# Side-chain swaps in an antibody Fv against a Paracoccus sphaerophysae protein

The binder covered a patch of helix, strand and loop where nonpolar side chains lay beside aspartates and small polar residues. This surface belonged to the target, a haemolysin-type calcium binding-related domain-containing protein from Paracoccus sphaerophysae. All structures and outcomes described here were computed predictions, and none was checked by experiment.

Target sequence, possibly a single domain: MSGGYGRDQFIFDGGRDMIRDFDAAQCELIRINVDGFDSYDDVMAVATQQGDDAVFTLGQWKVLTLDNVKLSELSADHFFFA

Starting Fv: VH: QVQLQESGPGLVAPSQSLSITCTVSGFSLSSRAINWVRQPPGKGLEWLGMIVTEDLIFYNSALKSRLSISKDNSKSQVFLKMNSLHTDDTARYYCARLRGYYLDYWGQGTTLTVSS VL: DIVLTQSPASLSASVGETVTITCRASGNVDIFLAWYQQKQGKSPQLLVYSASTLADGVPSRFSGSGSGTQYSLKINSLQPEDFGSYYCQHKESIELTFGGGTKLEIK

The two are predicted to dock like this:
């Protein structure tokens, strides 16, 4: 995945995806395009720390994994919705 | 103003079913997860489950076989159903709104007594 | 599963005293810890989130602190309206876990 503005932007709209190179410190962005998830609080409601990975269960067939990311490193600035 | 209000039957016999309604206002139910929490008399708080979308519902693993949570976004209502009631289910039942990982607004709660 | 152990279970103090309530987690909860105040006969109300951030309208005499597995709620200059029960809470994965509570009584 790649992004704009000199920072990576990643798009999630379903399926089981893993982002292996997400860098929260560089303010990289994840676009969430999933019905019912309109804010950072919505995605954090379904967030799980599985070892070193952040896992978001947005539906039965809509699972996003951020490899080697701690949930405490994430903020609203890492997500946008539409 | 964000508000949540529970309504339920008050008194129910053992082995019967509980149905409680949480009515919300001041925010869109489609954009927020709603949680159910209960508190037995004189005791602590126990999380029962939450509903994120109409199709994405999570339950306390110890109680999952007896619980059902659903919602109607157009009516701004969330429903808790619990089957096979026991006297240990006597408690005050709350609905509360989740913000990230904490509950920022709570209803006043409704008391369920399970007794013959 | 994370278990939250609060201490003390109950405590009596005089108005004007400073009290500290602790919450110990069986594993690292990072900053995902909240505190609630429950006055008798009322629903819980959010007091602190992110371990140390006061919710809107909470008096500055309340403060939360801690990291990892050790967390504290401190009430400076205890007031009569501070009576009640205090609960810590963590969200492990999907499930919410509450501490057993601390009942605060004024002498």
């Amino acid at each position: 995945m790649s992004g704009g503005y000199g920072r990576d932007q990643f798009i999630f709209d379903g399926g089981r995806d893993m982002i292996r190179d997400f860098d929260a410190a560089q303010c990289e962005l994840i676009r969430i395009n999933v019905d019912g998830f309109d804010s950072y609080d919505d995605v954090m409601a379904v967030a799980t720390q599985q070892g070193d990975d952040a896992v978001f269960t947005l539906g039965q067939w809509k699972v996003l994994t951020l490899d080697n990311v701690k949930l405490s490193e994430l903020s609203a600035d890492h997500f946008f919705f539409a | 103003q964000v508000q949540l209000q529970e309504s339920g039957p008050g008194l129910v016999a053992p082995s019967q079913s509980l149905s409680i309604t949480c009515t919300v206002s001041g925010f869109s139910l489609s954009s927020r997860a709603i949680n159910w929490v209960r508190q037995p008399p004189g005791k602590g708080l126990e999380w029962l489950g939450m509903i994120v979308t109409e199709d994405l519902i999570f339950y306390n693993s110890a109680l999952k076989s007896r619980l059902s949570i659903s919602k109607d976004n157009s009516k701004s209502q969330v429903f808790l159903k619990m089957n096979s009631l026991h006297t240990d289910d006597t408690a005050r039942y709350y609905c509360a709104r989740l913000r990230g990982y904490y509950l920022d607004y709570w209803g006043q709660g409704t008391t369920l007594t399970v007794s013959s | 599963d994370i278990v939250l152990t609060q201490s003390p279970a109950s405590l009596s103090a005089s108005v004007g005293e400073t009290v500290t309530i602790t919450c110990r987690a069986s594993g690292n909860v990072d900053i995902f810890l909240a505190w609630y105040q429950q006055k008798q006969g009322k629903s819980p109300q959010l007091l602190v989130y992110s371990a140390s951030t006061l919710a809107d309208g909470v008096p500055s005499r309340f403060s939360g602190s801690g990291s990892g597995t050790q967390y504290s709620l401190k009430i400076n200059s205890l007031q009569p309206e501070d009576f009640g029960s205090y609960y810590c809470q963590h969200k492990e994965s999907i499930e919410l876990t509450f501490g057993g509570g601390t009942k605060l009584e004024i002498k």

H: and L: mark the binder's heavy and light chains, and target residues have no prefix. Numbering is sequential along each chain, not by an antibody scheme. Each trial was made on, and compared with, the best design so far, called the template.

1. L:F32->Y, in CDR-L1, was predicted to diminish binding greatly. The phenylalanine had rested against M44, L71 and S72 on the target's helices, whereas the tyrosine variant could not be placed reliably. The added hydroxyl may have been costly to bury in this largely nonpolar spot.

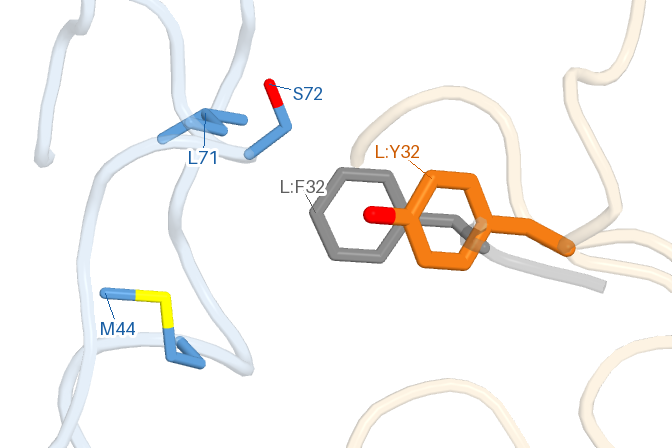
L:F32->Y, with the old side chain in gray, the new one in orange, and target residues M44, L71 and S72 in blue. Throughout, dashed lines are the polar contacts of just the one model drawn; the text follows the consensus of the predictions, so the two can differ.

2. With L:I94->N in CDR-L3, predicted affinity was far lower. Isoleucine had made a hydrophobic contact with V46, and no dependable binding mode emerged for the variant. A polar amide was probably a poor partner for valine.

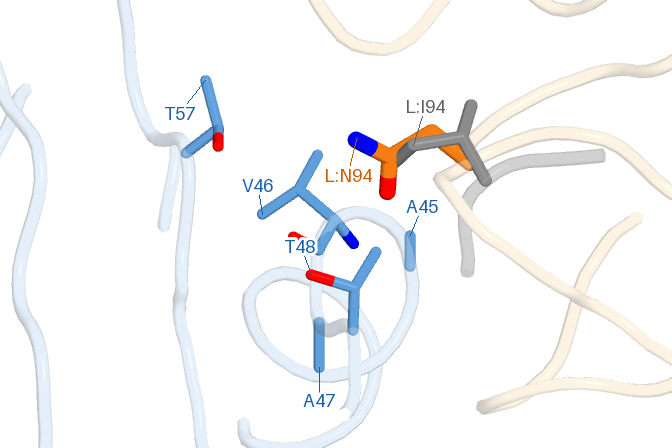
L:I94->N beside target residues A45, V46, A47, T48 and T57.

3. H:R99->T, in CDR-H3, was predicted to boost binding, and the variant became the template. Arginine's salt bridge with D41 gave way to a glancing contact. Elsewhere, H:S30 gained a hydrogen bond to D38, H:R32 gained a backbone hydrogen bond to D42, and H:T53 settled against F37. The shorter side chain may have let the neighboring loops sit closer.

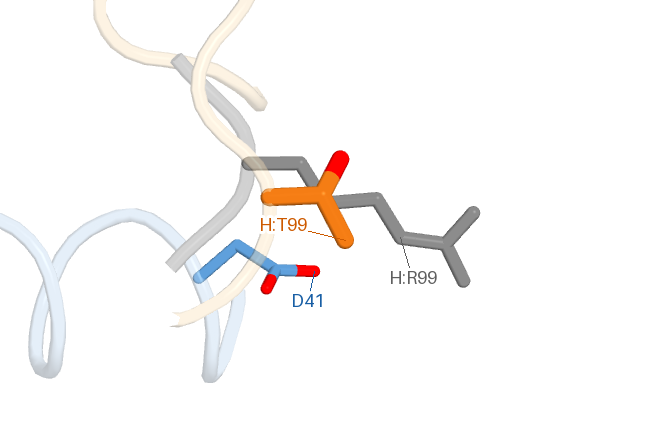
H:R99->T and target residue D41.

4. H:S30->Y, H:R32->I and H:A33->S in CDR-H1, together with L:F32->W, underperformed by a wide margin in silico. In the template, H:S30 had hydrogen-bonded to D38, H:R32 had formed a salt bridge with D41, H:A33 had grazed D42 and A45, and L:F32 had met L71 and S72. The variant's placement was uncertain. Lost polar pairings or the bulkier tryptophan could have been responsible, but no swap was isolated.

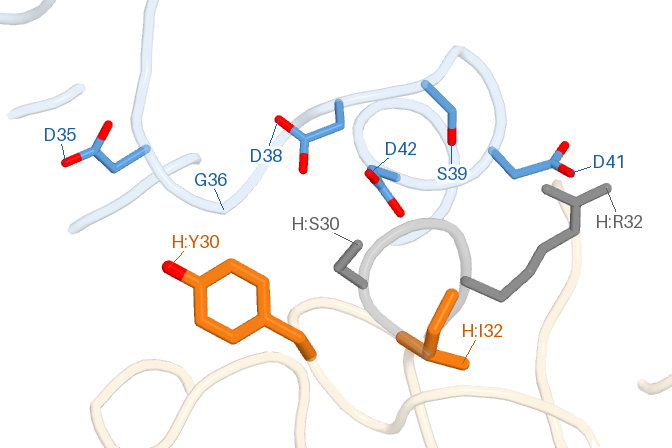
H:R32->I and H:S30->Y near target residues D38, S39, D41 and D42.

5. L:I94->E was expected to reduce affinity sharply. Where isoleucine had touched V46, glutamate yielded no trustworthy model of the complex. Together with the asparagine result, this suggested that the position needed a nonpolar side chain.

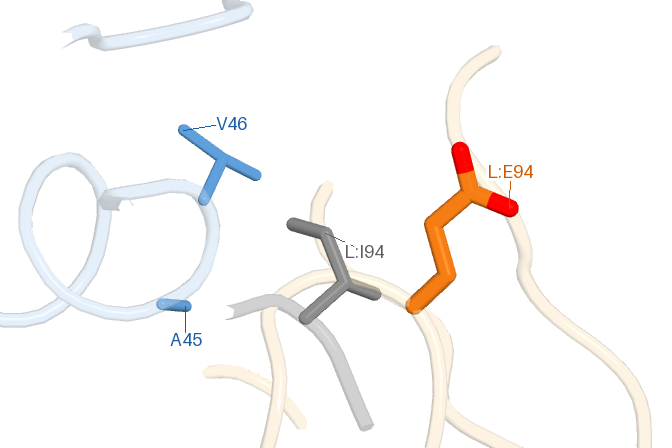
L:I94->E next to target residues A45 and V46.

6. H:A33->F was predicted to stabilize the complex and was carried forward. Alanine had scarcely reached D42 and A45, but the ring lay against both and against F37, apparently filling spare room. H:L56 also gained contact with G59, H:F58 with T57, and H:T99 with D41. These gains seemed to outweigh the loss of the hydrogen bond from H:S30 to D38, the backbone hydrogen bond between H:S31 and S39, and the packing of H:R32 against D41.

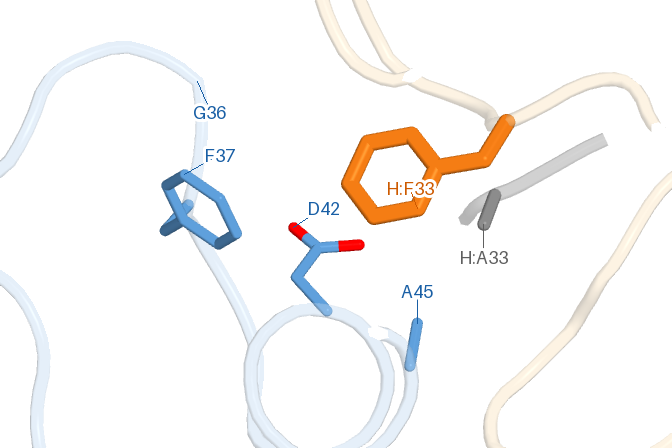
H:A33->F among target residues G36, F37, D42 and A45.

7. Predicted affinity was higher after H:L98->I in CDR-H3, so the swap joined the template. Both isomers sat against A45, and the contacts did not explain the gain.

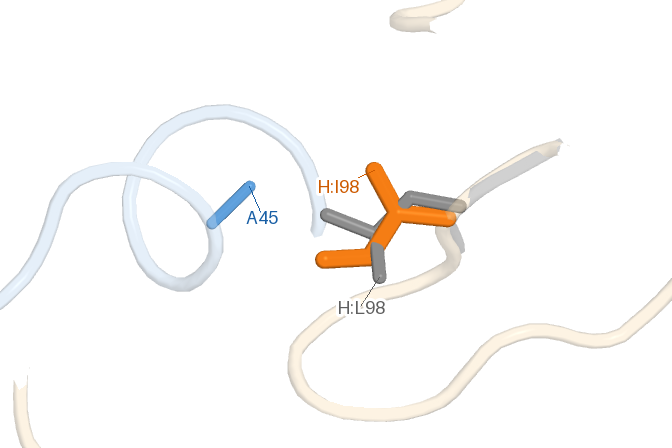
H:L98->I and target residue A45.

8. H:T99->R and H:Y101->T in CDR-H3, with L:E92->L and L:I94->L in CDR-L3, outperformed the template in silico, and all were kept. Arginine restored the salt bridge with D41, and H:T101 brushed M44 where tyrosine had made no lasting contact. L:L92 retained the main-chain hydrogen bond with Q49 and L:L94 stayed on V46, while L:K91 lost its packing against A45. Adding a positive charge and removing a negative one may have suited this acidic target, though no single swap could be credited.

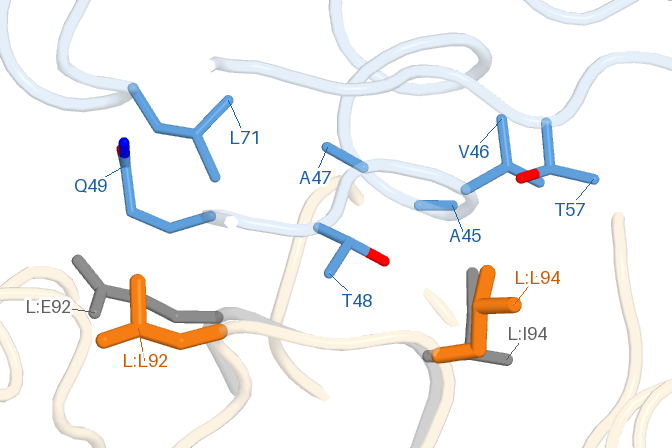
L:E92->L and L:I94->L with target residues A45 to Q49, T57 and L71.

9. The combination of H:F58->L in CDR-H2, L:D30->Y in CDR-L1, and L:L92->T and L:S93->P in CDR-L3 was predicted to destabilize the complex severely. Beforehand, H:F58 had leaned on T57, L:D30 had hydrogen-bonded to S72, and L:S93 had skimmed A47 and T48. No reliable arrangement was found afterward. Proline might have distorted the adjacent backbone bond between L:L92 and Q49, but the other swaps could equally have mattered.

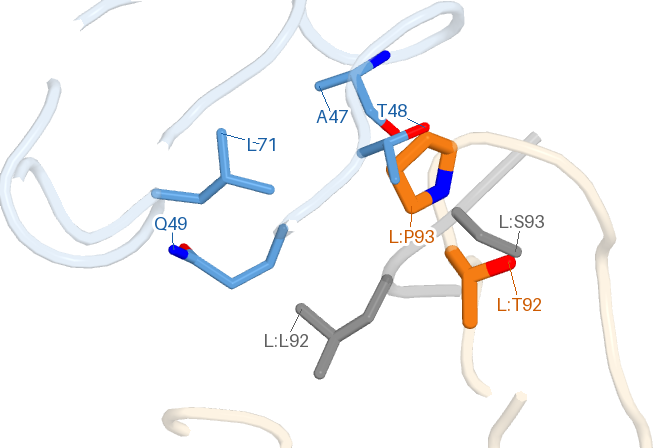
L:L92->T and L:S93->P, overlaid on the earlier design's pose, with target residues A47, T48, Q49 and L71.

10. With H:S31->R, H:L56->F, H:R99->G and L:D30->G, predicted affinity was much lower. H:R31, in CDR-H1, formed a salt bridge with D38, where serine had only grazed D42. In CDR-H2, H:F56 met T57, G59 and Q60 instead of L58 and G59, and H:T101 gained firmer contact with M44. The glycines, however, gave up the salt bridge with D41 and the hydrogen bond to S72. Lost side-chain contacts and more flexible loops may have outweighed the gains.

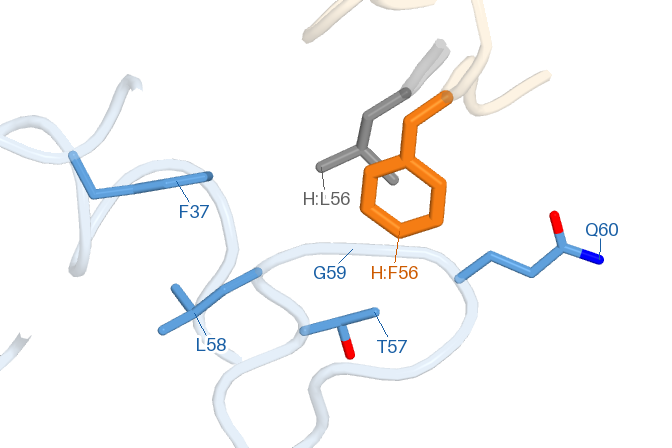
H:L56->F beside target residues F37 and T57 to Q60.

11. H:R99->I left predicted affinity about the same, and the template kept arginine. Isoleucine still lay against D41 but could not form the salt bridge. That ion pair therefore seemed dispensable, consistent with trial 3.

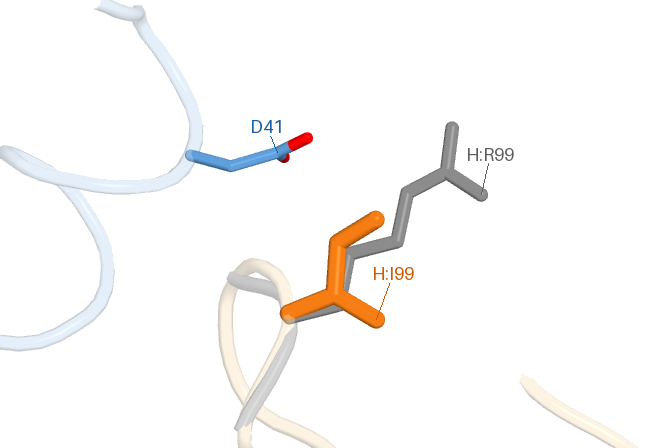
H:R99->I and target residue D41.

12. H:F33->M, H:L56->M, L:D30->N and L:L92->I together were expected to reduce affinity. H:M33 kept the ring's partners, H:M56 added F37 and T57 to leucine's, and L:I92 preserved the backbone bond with Q49. L:N30 still touched S72 but no longer hydrogen-bonded to it. That loss, or the cost of ordering flexible methionines, may have accounted for the decline.

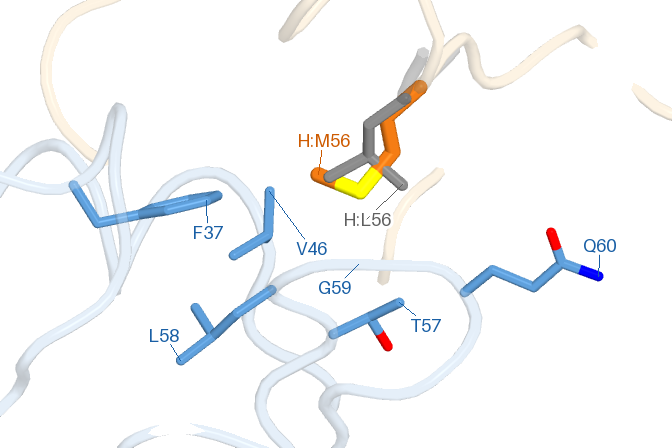
H:L56->M with target residues F37, V46 and T57 to Q60.

13. A variant carrying H:L56->T, L:D30->H, L:F32->I and L:L92->H underperformed heavily in silico. The replaced residues had supplied contact with L58 and G59, the hydrogen bond to S72, the ring against M44 and L71, and the backbone bond with Q49. The new complex was too uncertain for its contacts to be read. Smaller side chains at H:56 and L:32 plausibly left nonpolar surface uncovered, although the causes could not be separated.

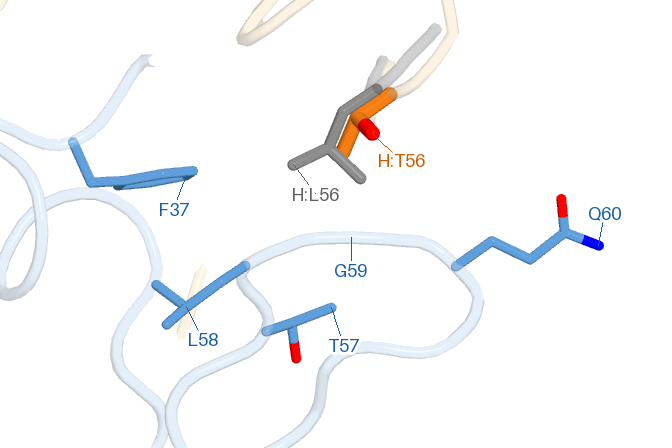
H:L56->T, overlaid on the earlier design's pose, near target residues F37 and T57 to Q60.

14. L:L92->Q was predicted to leave binding essentially unchanged and was not adopted. Glutamine kept the main-chain hydrogen bond with Q49 and added some packing against that residue. A bond made through the backbone probably explained why either side chain served.

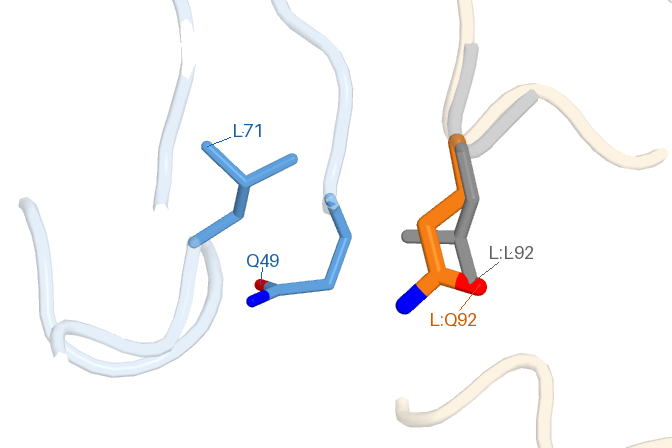
L:L92->Q beside target residues Q49 and L71.

15. H:S31->D performed on a par with the template in silico, so serine stayed. It had made only faint contact with D42, whereas aspartate brought a negative charge close to D38. Water may have screened the repulsion.

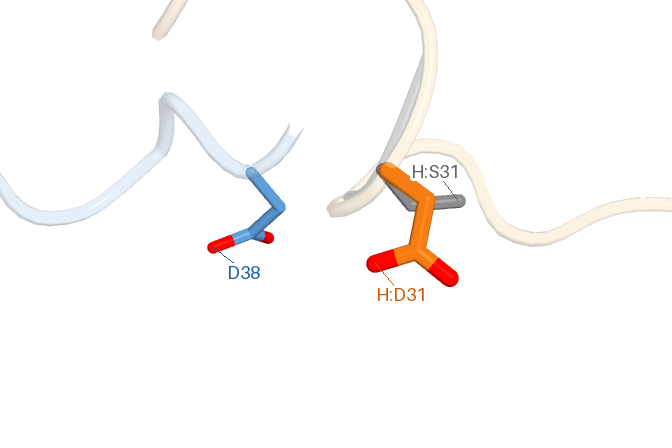
H:S31->D and target residue D38.

The best design overall came from trial 8, and its predicted affinity was far higher than that of the starting Fv. It carried H:A33->F, H:L98->I, H:Y101->T, L:E92->L and L:I94->L, with H:R99 restored, and its interface was modelled with confidence.

Final Fv: VH: QVQLQESGPGLVAPSQSLSITCTVSGFSLSSRFINWVRQPPGKGLEWLGMIVTEDLIFYNSALKSRLSISKDNSKSQVFLKMNSLHTDDTARYYCARIRGTYLDYWGQGTTLTVSS VL: DIVLTQSPASLSASVGETVTITCRASGNVDIFLAWYQQKQGKSPQLLVYSASTLADGVPSRFSGSGSGTQYSLKINSLQPEDFGSYYCQHKLSLELTFGGGTKLEIK

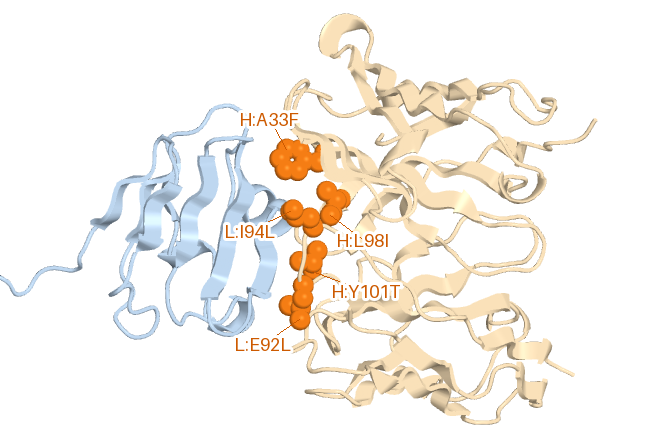
The whole final complex, with the target in pale blue, the binder in pale orange, and side chains that differ from the start as orange spheres.

For this target, the predictions favored a nonpolar core: phenylalanine at H:33 against F37, D42 and A45, isoleucine at H:98 on A45, leucine or isoleucine at L:94 on V46, and phenylalanine at L:32 against M44, L71 and S72. H:V52, H:L56 and H:F58 extended the modelled contact over F37 and T57 to G59, while L:D30 hydrogen-bonded to S72 and L:K91 to the backbone of A45, though none of these was varied alone. There was more latitude at H:99 (arginine, isoleucine or, in an earlier template, threonine), at H:31 (serine or aspartate), and at L:92 (leucine or glutamine), whose backbone paired with Q49. The predictions most clearly disfavored tyrosine at L:32 and a polar or acidic side chain at L:94. Glycine or proline in the contacting loops also looked risky, but only on the evidence of combined swaps.